Researcher: The target is serine hydroxymethyltransferase from Fusobacterium, possibly just one domain of it: MKWKNKDNGGDIMIKDLKAQAEKAINEVNFRYSRGMKFFLEDLMAVQVCLNETNYSSFKGYLSNKLQNEKIAVPTWINGKKGFMKKY

The starting binder is a nanobody: EVQLVESGGGLVQPGGSLRLSCAASDYDSDIFLMGWYRQAPGKGREFVAAINVGGSTAYADSVKGRFTISRDNSKNTVYLQMNSLRAEDTAVYYCAANERGSPRPDYWGQGTQVTVSS

Predicted structure:
Amino acid sequence: MKWKNKDNGGDIMIKDLKAQAEKAINEVNFRYSRGMKFFLEDLMAVQVCLNETNYSSFKGYLSNKLQNEKIAVPTWINGKKGFMKKY
Amino acid sequence: EVQLVESGGGLVQPGGSLRLSCAASDYDSDIFLMGWYRQAPGKGREFVAAINVGGSTAYADSVKGRFTISRDNSKNTVYLQMNSLRAEDTAVYYCAANERGSPRPDYWGQGTQVTVSS
Repeated sequence: MKWKNKDNGGDIMIKDLKAQAEKAINEVNFRYSRGMKFFLEDLMAVQVCLNETNYSSFKGYLSNKLQNEKIAVPTWINGKKGFMKKY
Repeated sequence: EVQLVESGGGLVQPGGSLRLSCAASDYDSDIFLMGWYRQAPGKGREFVAAINVGGSTAYADSVKGRFTISRDNSKNTVYLQMNSLRAEDTAVYYCAANERGSPRPDYWGQGTQVTVSS
């Protein structure tokens, strides 16, 4: 059974998504040890999860930031794509 | 796969409180988001509240300040504390869960009736 998202204006919140991704980066830097595995969904605010466009945009942006800043690398976790803290 | 079992519904007077529970019964689940939705007679199903594995929450405006979602640290159970209940809160309340990679609920509970009436 599918349900409707109530948030239909998520694209206008792009700078809020970038700010949330920066908070996620800080969380990984402060709280995660080298070798710790995680999923990007673990770092999403619930409001991001409730809108499919925001969900996809956040994942893309955070994935790129983690890799470009050499914070984490893609890894497989039980058949799903996740990340591992590099340094 | 994942089975969601709700409990805690019932009949309560206006201004009263109820606490709903939802237990997930699958050990290999990849759940990152759990929440509550409700459906009143003759209406569509609407979002109530959700919590993720990191503890972030969201609420519908109609329940902010009255309802609180929380999660057991074991990560198997979520709760919805409903205070200051009103007649318009009368509905079947459904627990729902998302697997990682899924922006929509993959699993739904059977629903538990909440009735707010004198």

Where do they meet?

Modeller: Numbering runs sequentially along each chain, with no antibody scheme. The site includes the target's helical residues E41, D42, V46, Q47, C49, L50, E52 and Y55, loop residues such as M1, F39 and M44, and K80 on a strand. The binder reaches it with all three CDR loops and some framework. Every structure and outcome here is a computed prediction, not a measurement.

Researcher: Following D30S in the binder's CDR1, how does binding compare with the starting design?

Modeller: It is predicted to be better, so this becomes the parent sequence, on which further replacements are made. Serine rests against the target's K80 as aspartate did, and the binder's E99 gains a salt bridge to that lysine. Removing a competing negative charge may free K80 to pair with E99.

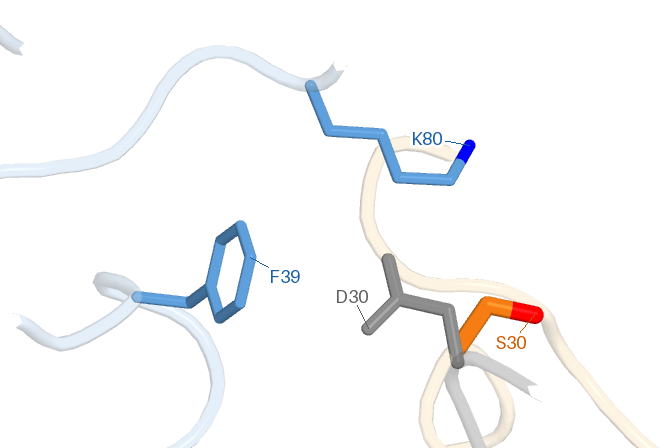
D30S beside target F39 and K80, with the old side chain gray, the new one orange and target residues blue. Only one of the repeated predictions is pictured each time, with dashes for its possible hydrogen bonds; only those that persist from model to model count as bonds in the text.

Researcher: Is R100F, in CDR3, harmful or helpful to the complex?

Modeller: Helpful, the prediction says, and it joins D30S in the parent sequence. Arginine lay against the target's F39 and E41 and formed a salt bridge with D42. Phenylalanine gives up the bridge but keeps the packing, while the binder's E99 now also packs against K80. An aromatic ring beside F39 seems worth more here than the charge pair.

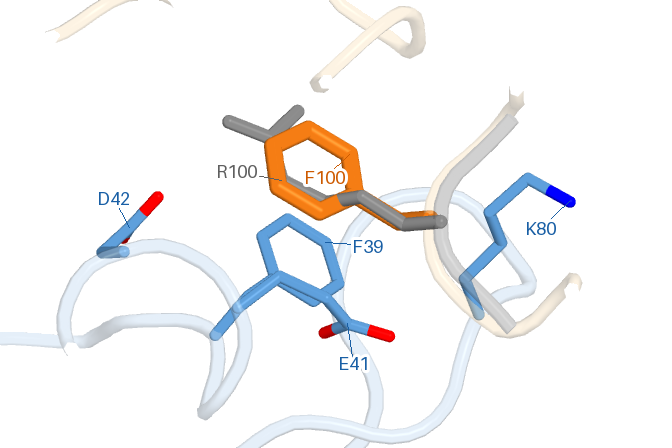
R100F with target F39, E41, D42 and K80.

Researcher: Should R104N, also in CDR3, bind worse than the parent sequence?

Modeller: Yes, it is predicted to be far worse. Arginine forms a salt bridge with the target's E52, and with asparagine the binder has no reliable placement. A short, neutral side chain probably supplies neither the reach nor the charge for that pairing.

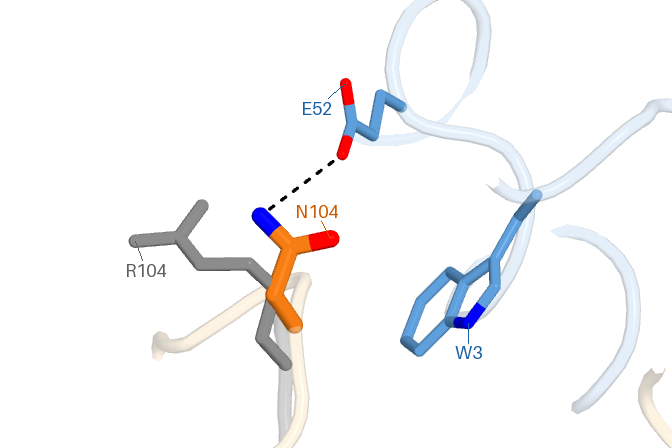
R104N with target W3 and E52.

Researcher: Would you keep or drop R104Q?

Modeller: Drop it; predicted binding suffers badly. Glutamine is longer than asparagine and can donate hydrogen bonds, yet the complex is again uncertain. Extra length without a positive charge apparently cannot replace the bridge to the target's E52.

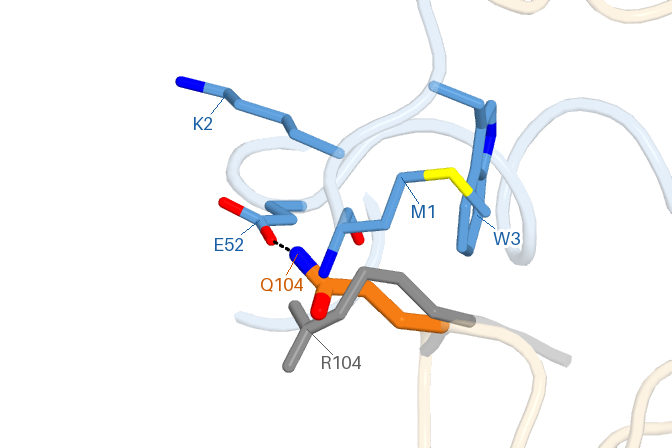
R104Q with target M1, K2, W3 and E52.

Researcher: How does the binder compare with the parent sequence after P103V in CDR3?

Modeller: It is expected to bind much worse. Proline sits against the target's E52 and Y55, whereas the valine variant has no dependable pose. Valine branches close to the backbone and may fit this part of the loop poorly, though there are no new contacts to confirm that.

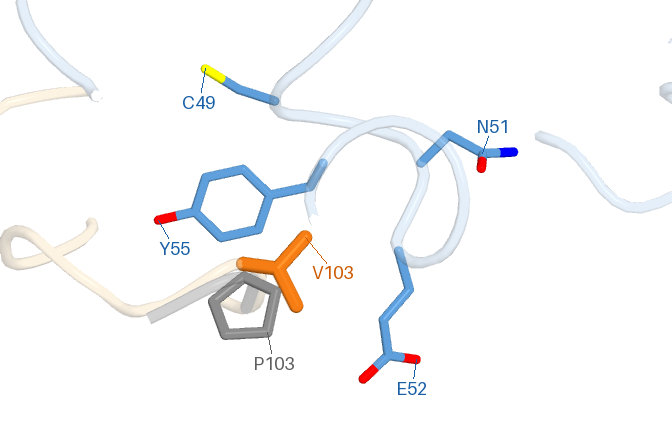
P103V with target C49, N51, E52 and Y55.

Researcher: Does N52F, in CDR2, help or harm?

Modeller: It does great harm to the modelled complex. Asparagine hydrogen-bonds to the backbone of the target's M44 and touches V46. With phenylalanine, no convincing arrangement emerges. The ring cannot donate that hydrogen bond, so it may cover a polar backbone group without satisfying it.

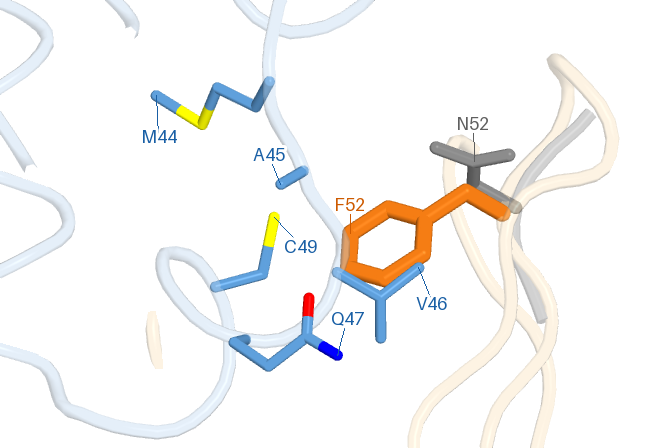
N52F laid onto the earlier design's pose, with target M44, A45, V46, Q47 and C49.

Researcher: Would you expect F32G, in CDR1, to weaken binding?

Modeller: Yes, the predicted loss is large. The ring packs against the target's E41 and C49, and the glycine variant cannot be placed with confidence. Removing the whole side chain probably leaves a gap and loosens the loop.

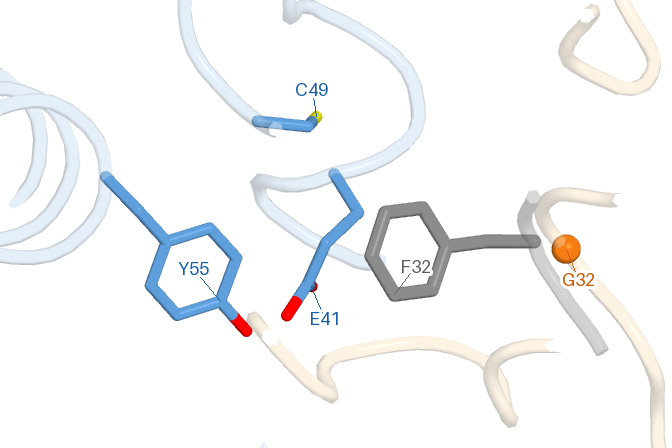
F32G laid onto the earlier design's pose, with target E41, C49 and Y55.

Researcher: Is S102L, in CDR3, one to keep or drop?

Modeller: Drop it, as predicted binding is worse. Both serine and leucine hydrogen-bond to the target's Y55 through their backbone, so the contacts don't explain the decline. The added bulk may be awkward here.

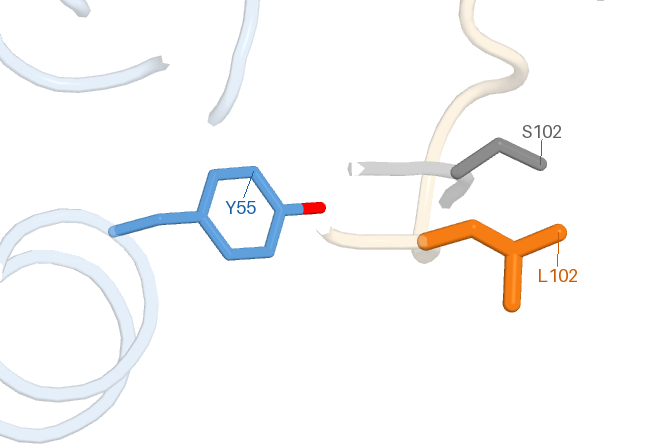
S102L with target Y55.

Researcher: With A58S in CDR2, how does binding compare?

Modeller: It is computed to be far worse. Alanine nestles against the target's V46 and Q47; serine retains only V46, and the binder shifts. A hydroxyl is costly to bury without a partner, which may be why so small a change upsets this patch.

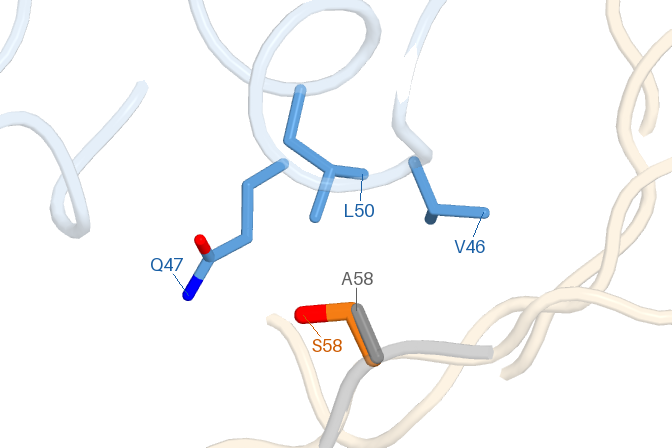
A58S with target V46, Q47 and L50.

Researcher: Is F32L helpful or harmful?

Modeller: Very harmful, by the prediction. The phenylalanine's packing on the target's E41 and C49 gives way to an unresolved pose. Leucine is hydrophobic too, so together with the glycine result this suggests that the ring's size and flat shape matter.

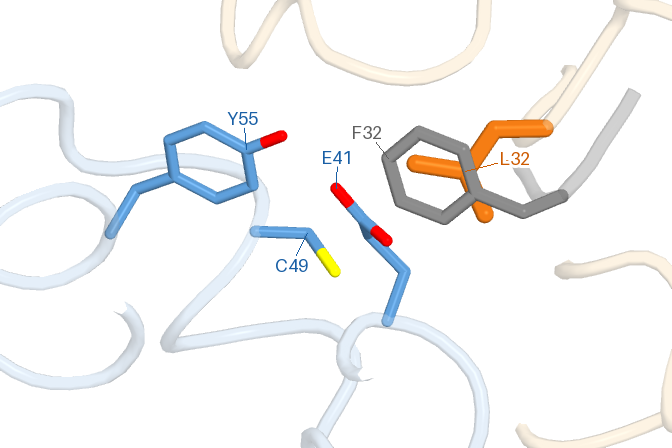
F32L with target E41, C49 and Y55.

Researcher: Should the CDR3 pair F100Y/G101R bind less well than the parent sequence?

Modeller: Yes, much less well in the prediction. F100 packs on the target's F39 and E41, and the G101 backbone hydrogen-bonds to E41 and Y55. The variant has no trustworthy pose. Arginine could crowd the space glycine leaves, or the tyrosine hydroxyl could be unwelcome; this trial cannot separate them.

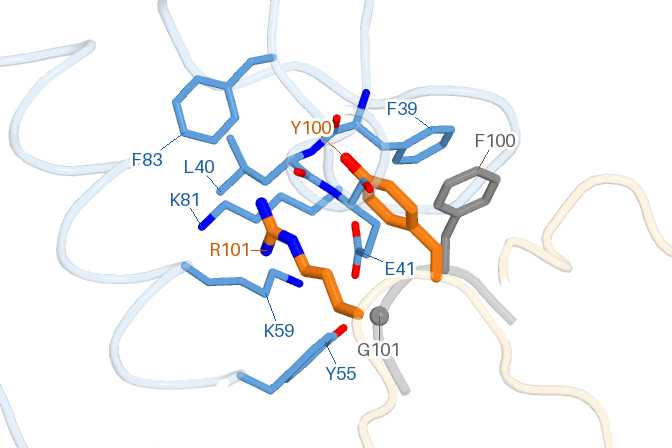
F100Y/G101R laid onto the earlier design's pose, with nearby target residues including F39, E41, Y55 and K59.

Researcher: Would you keep G101N/S102A or drop it?

Modeller: Either way; predicted binding is about the same, and the parent sequence stays. The pose moves, though. Position 101 loses its bonds to the target's E41 and Y55 and has no stable contact, while position 102 trades its backbone bond to Y55 for packing on C49 and Y55.

Elsewhere, the binder's S30 picks up target F39 as F100 lets go of it. S30 and E99 form backbone hydrogen bonds to K80, replacing E99's packing and salt bridge. The gains and losses seem to cancel.

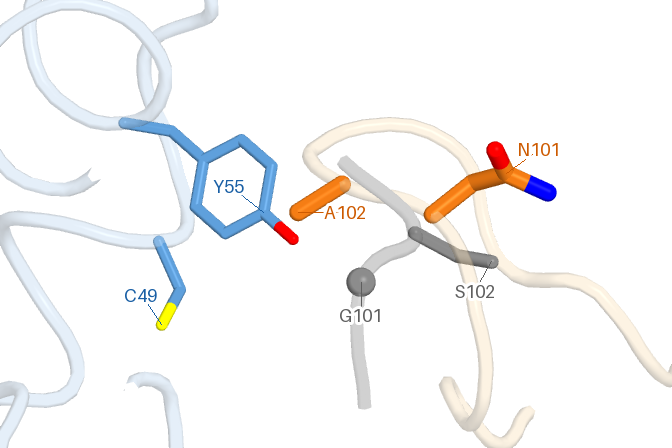
G101N/S102A with target C49 and Y55, the old binder laid onto the new pose.

Researcher: Following R104Y, how does the binder fare against the parent sequence?

Modeller: It is predicted to bind far worse, and its position on the target is uncertain. Tyrosine offers size and a hydroxyl, but presumably neither substitutes for arginine's positive charge opposite the target's E52.

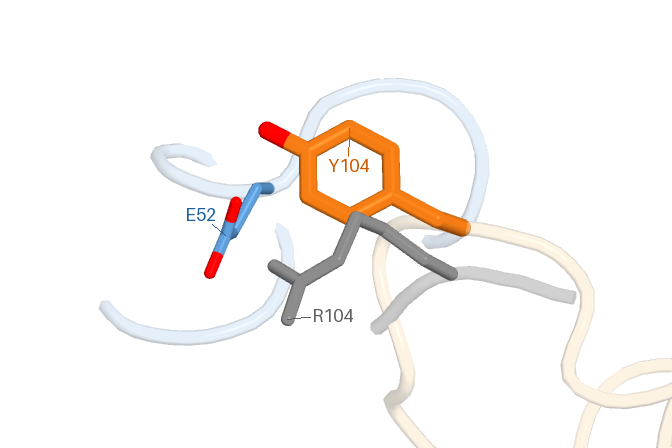
R104Y laid onto the earlier design's pose, with target E52.

Researcher: Is G101A on its own harmful or helpful?

Modeller: Strongly harmful to predicted binding. The backbone bond to the target's E41 survives, but the one to Y55 goes and the binder moves. This pose may have little room for even a methyl group. Glycine isn't indispensable in every setting, since G101N/S102A held level with different contacts.

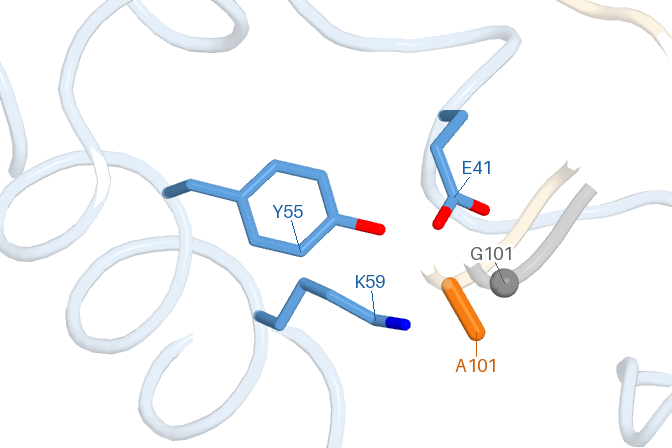
G101A with target E41, Y55 and K59.

Researcher: Should S102F come out below the parent sequence?

Modeller: Yes, far below it in predicted binding. The backbone bond to the target's Y55 persists, but the pose shifts and the binder's E99 no longer packs against K80. With leucine worse and alanine tolerated in a pair, position 102 appears to suit small side chains.

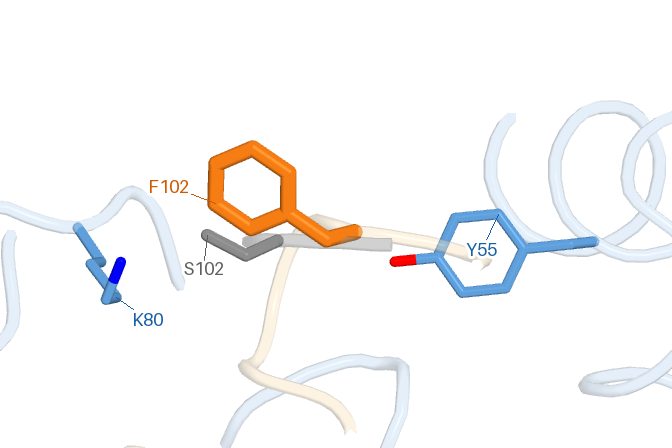
S102F with target Y55 and K80.

Researcher: Keep or drop E99P, in CDR3?

Modeller: Drop it; binding is expected to suffer severely. Glutamate both packs against the target's K80 and forms a salt bridge with it, and the proline variant finds no settled pose. Proline removes the charge and constrains the backbone, and either could be responsible.

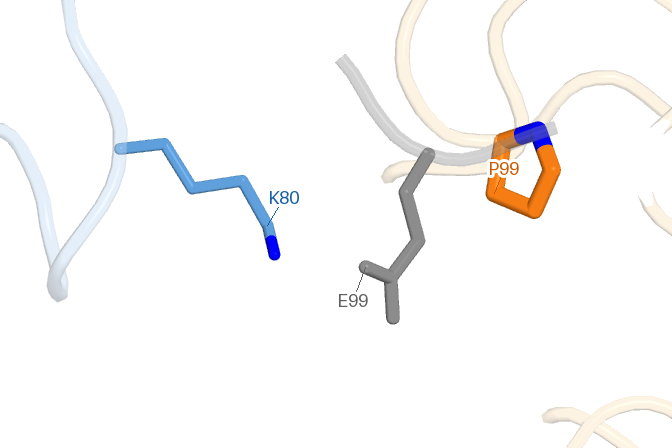
E99P with target K80.

Researcher: How does R104T compare?

Modeller: It is modelled as binding far worse, with no credible pose to replace the one bridged to the target's E52. Threonine is short and uncharged. Four different neutral residues give the same result here, which points to the salt bridge as an anchor.

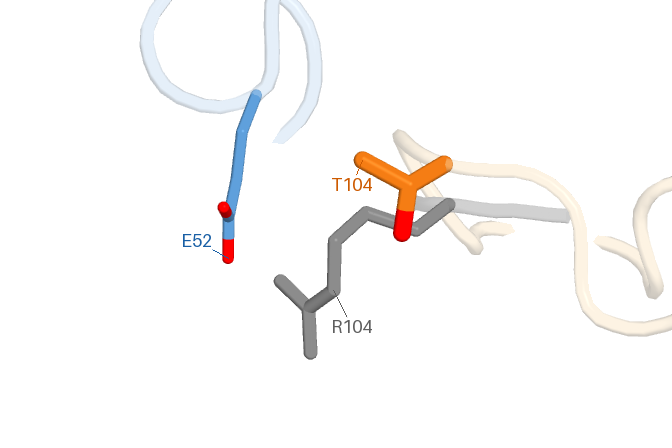
R104T laid onto the earlier design's pose, with target E52.

Researcher: Is N52K/P103F harmful or helpful?

Modeller: Helpful in the prediction, so it becomes the parent sequence. Lysine keeps asparagine's hydrogen bond to the target's M44 backbone and adds bonds to the backbone of E41 and D42. Its chain lies along M44, V46 and C49. A long, flexible donor can plausibly reach carbonyls that asparagine cannot.

Phenylalanine at 103 retains proline's contacts with the target's E52 and Y55 and spreads onto C49, L50 and N51, so proline is not required. Meanwhile the binder's L33 loses target V46, and G101 loses its bond to Y55. Neither replacement is tried alone, so the credit belongs to the pair.

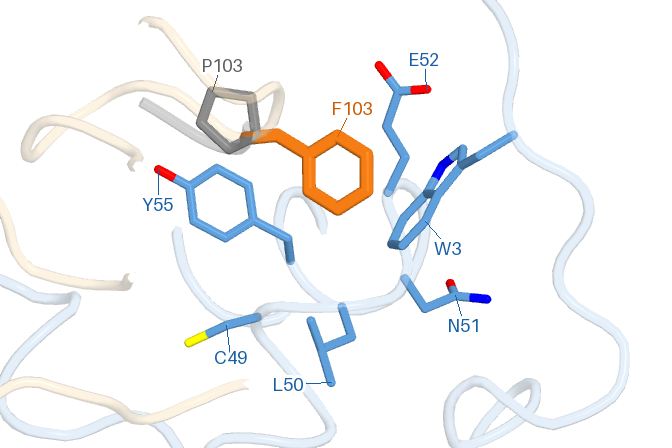
P103F with target W3, C49, L50, N51, E52 and Y55.

Researcher: Which design is best overall?

Modeller: The one carrying D30S/N52K/R100F/P103F. It is predicted to bind far better than the start, with a confidently modelled interface.

Its sequence is: EVQLVESGGGLVQPGGSLRLSCAASDYDSSIFLMGWYRQAPGKGREFVAAIKVGGSTAYADSVKGRFTISRDNSKNTVYLQMNSLRAEDTAVYYCAANEFGSFRPDYWGQGTQVTVSS

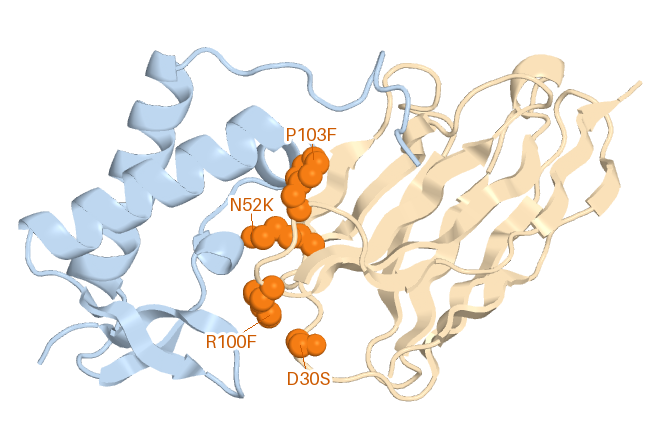
The whole final complex, with the target pale blue, the binder pale orange and side chains that differ from the start as orange spheres.

Researcher: What does this target want from a binder?

Modeller: The predictions favor charge pairs at two places: binder R104 against target E52, and binder E99 against target K80, with neutral serine preferred to aspartate nearby at 30. They favor aromatic packing from F32 on target E41 and C49, and from F100 on target F39 and E41. As a pair, they favor K52 donating hydrogen bonds to the target backbone at E41, D42 and M44, and F103 covering the target from C49 to E52, plus Y55.

Small residues suit the remaining loop contacts: A58 against target V46, and G101 and S102 with backbone bonds to target E41 and Y55. In the framework, Y37, R45 and F47 pack against the patch formed by target M1, W3 and L50. Binder D61 sits near the like-charged target D7, a possible repulsion that is untested.

The predictions argue against a neutral residue at 104, a smaller one at 32, bulk at 102, and serine at 58. They also disfavor proline at 99 and, as lone replacements, alanine at 101, phenylalanine at 52 and valine at 103. Those last two positions do change in the best design, so one poor replacement need not rule out a position.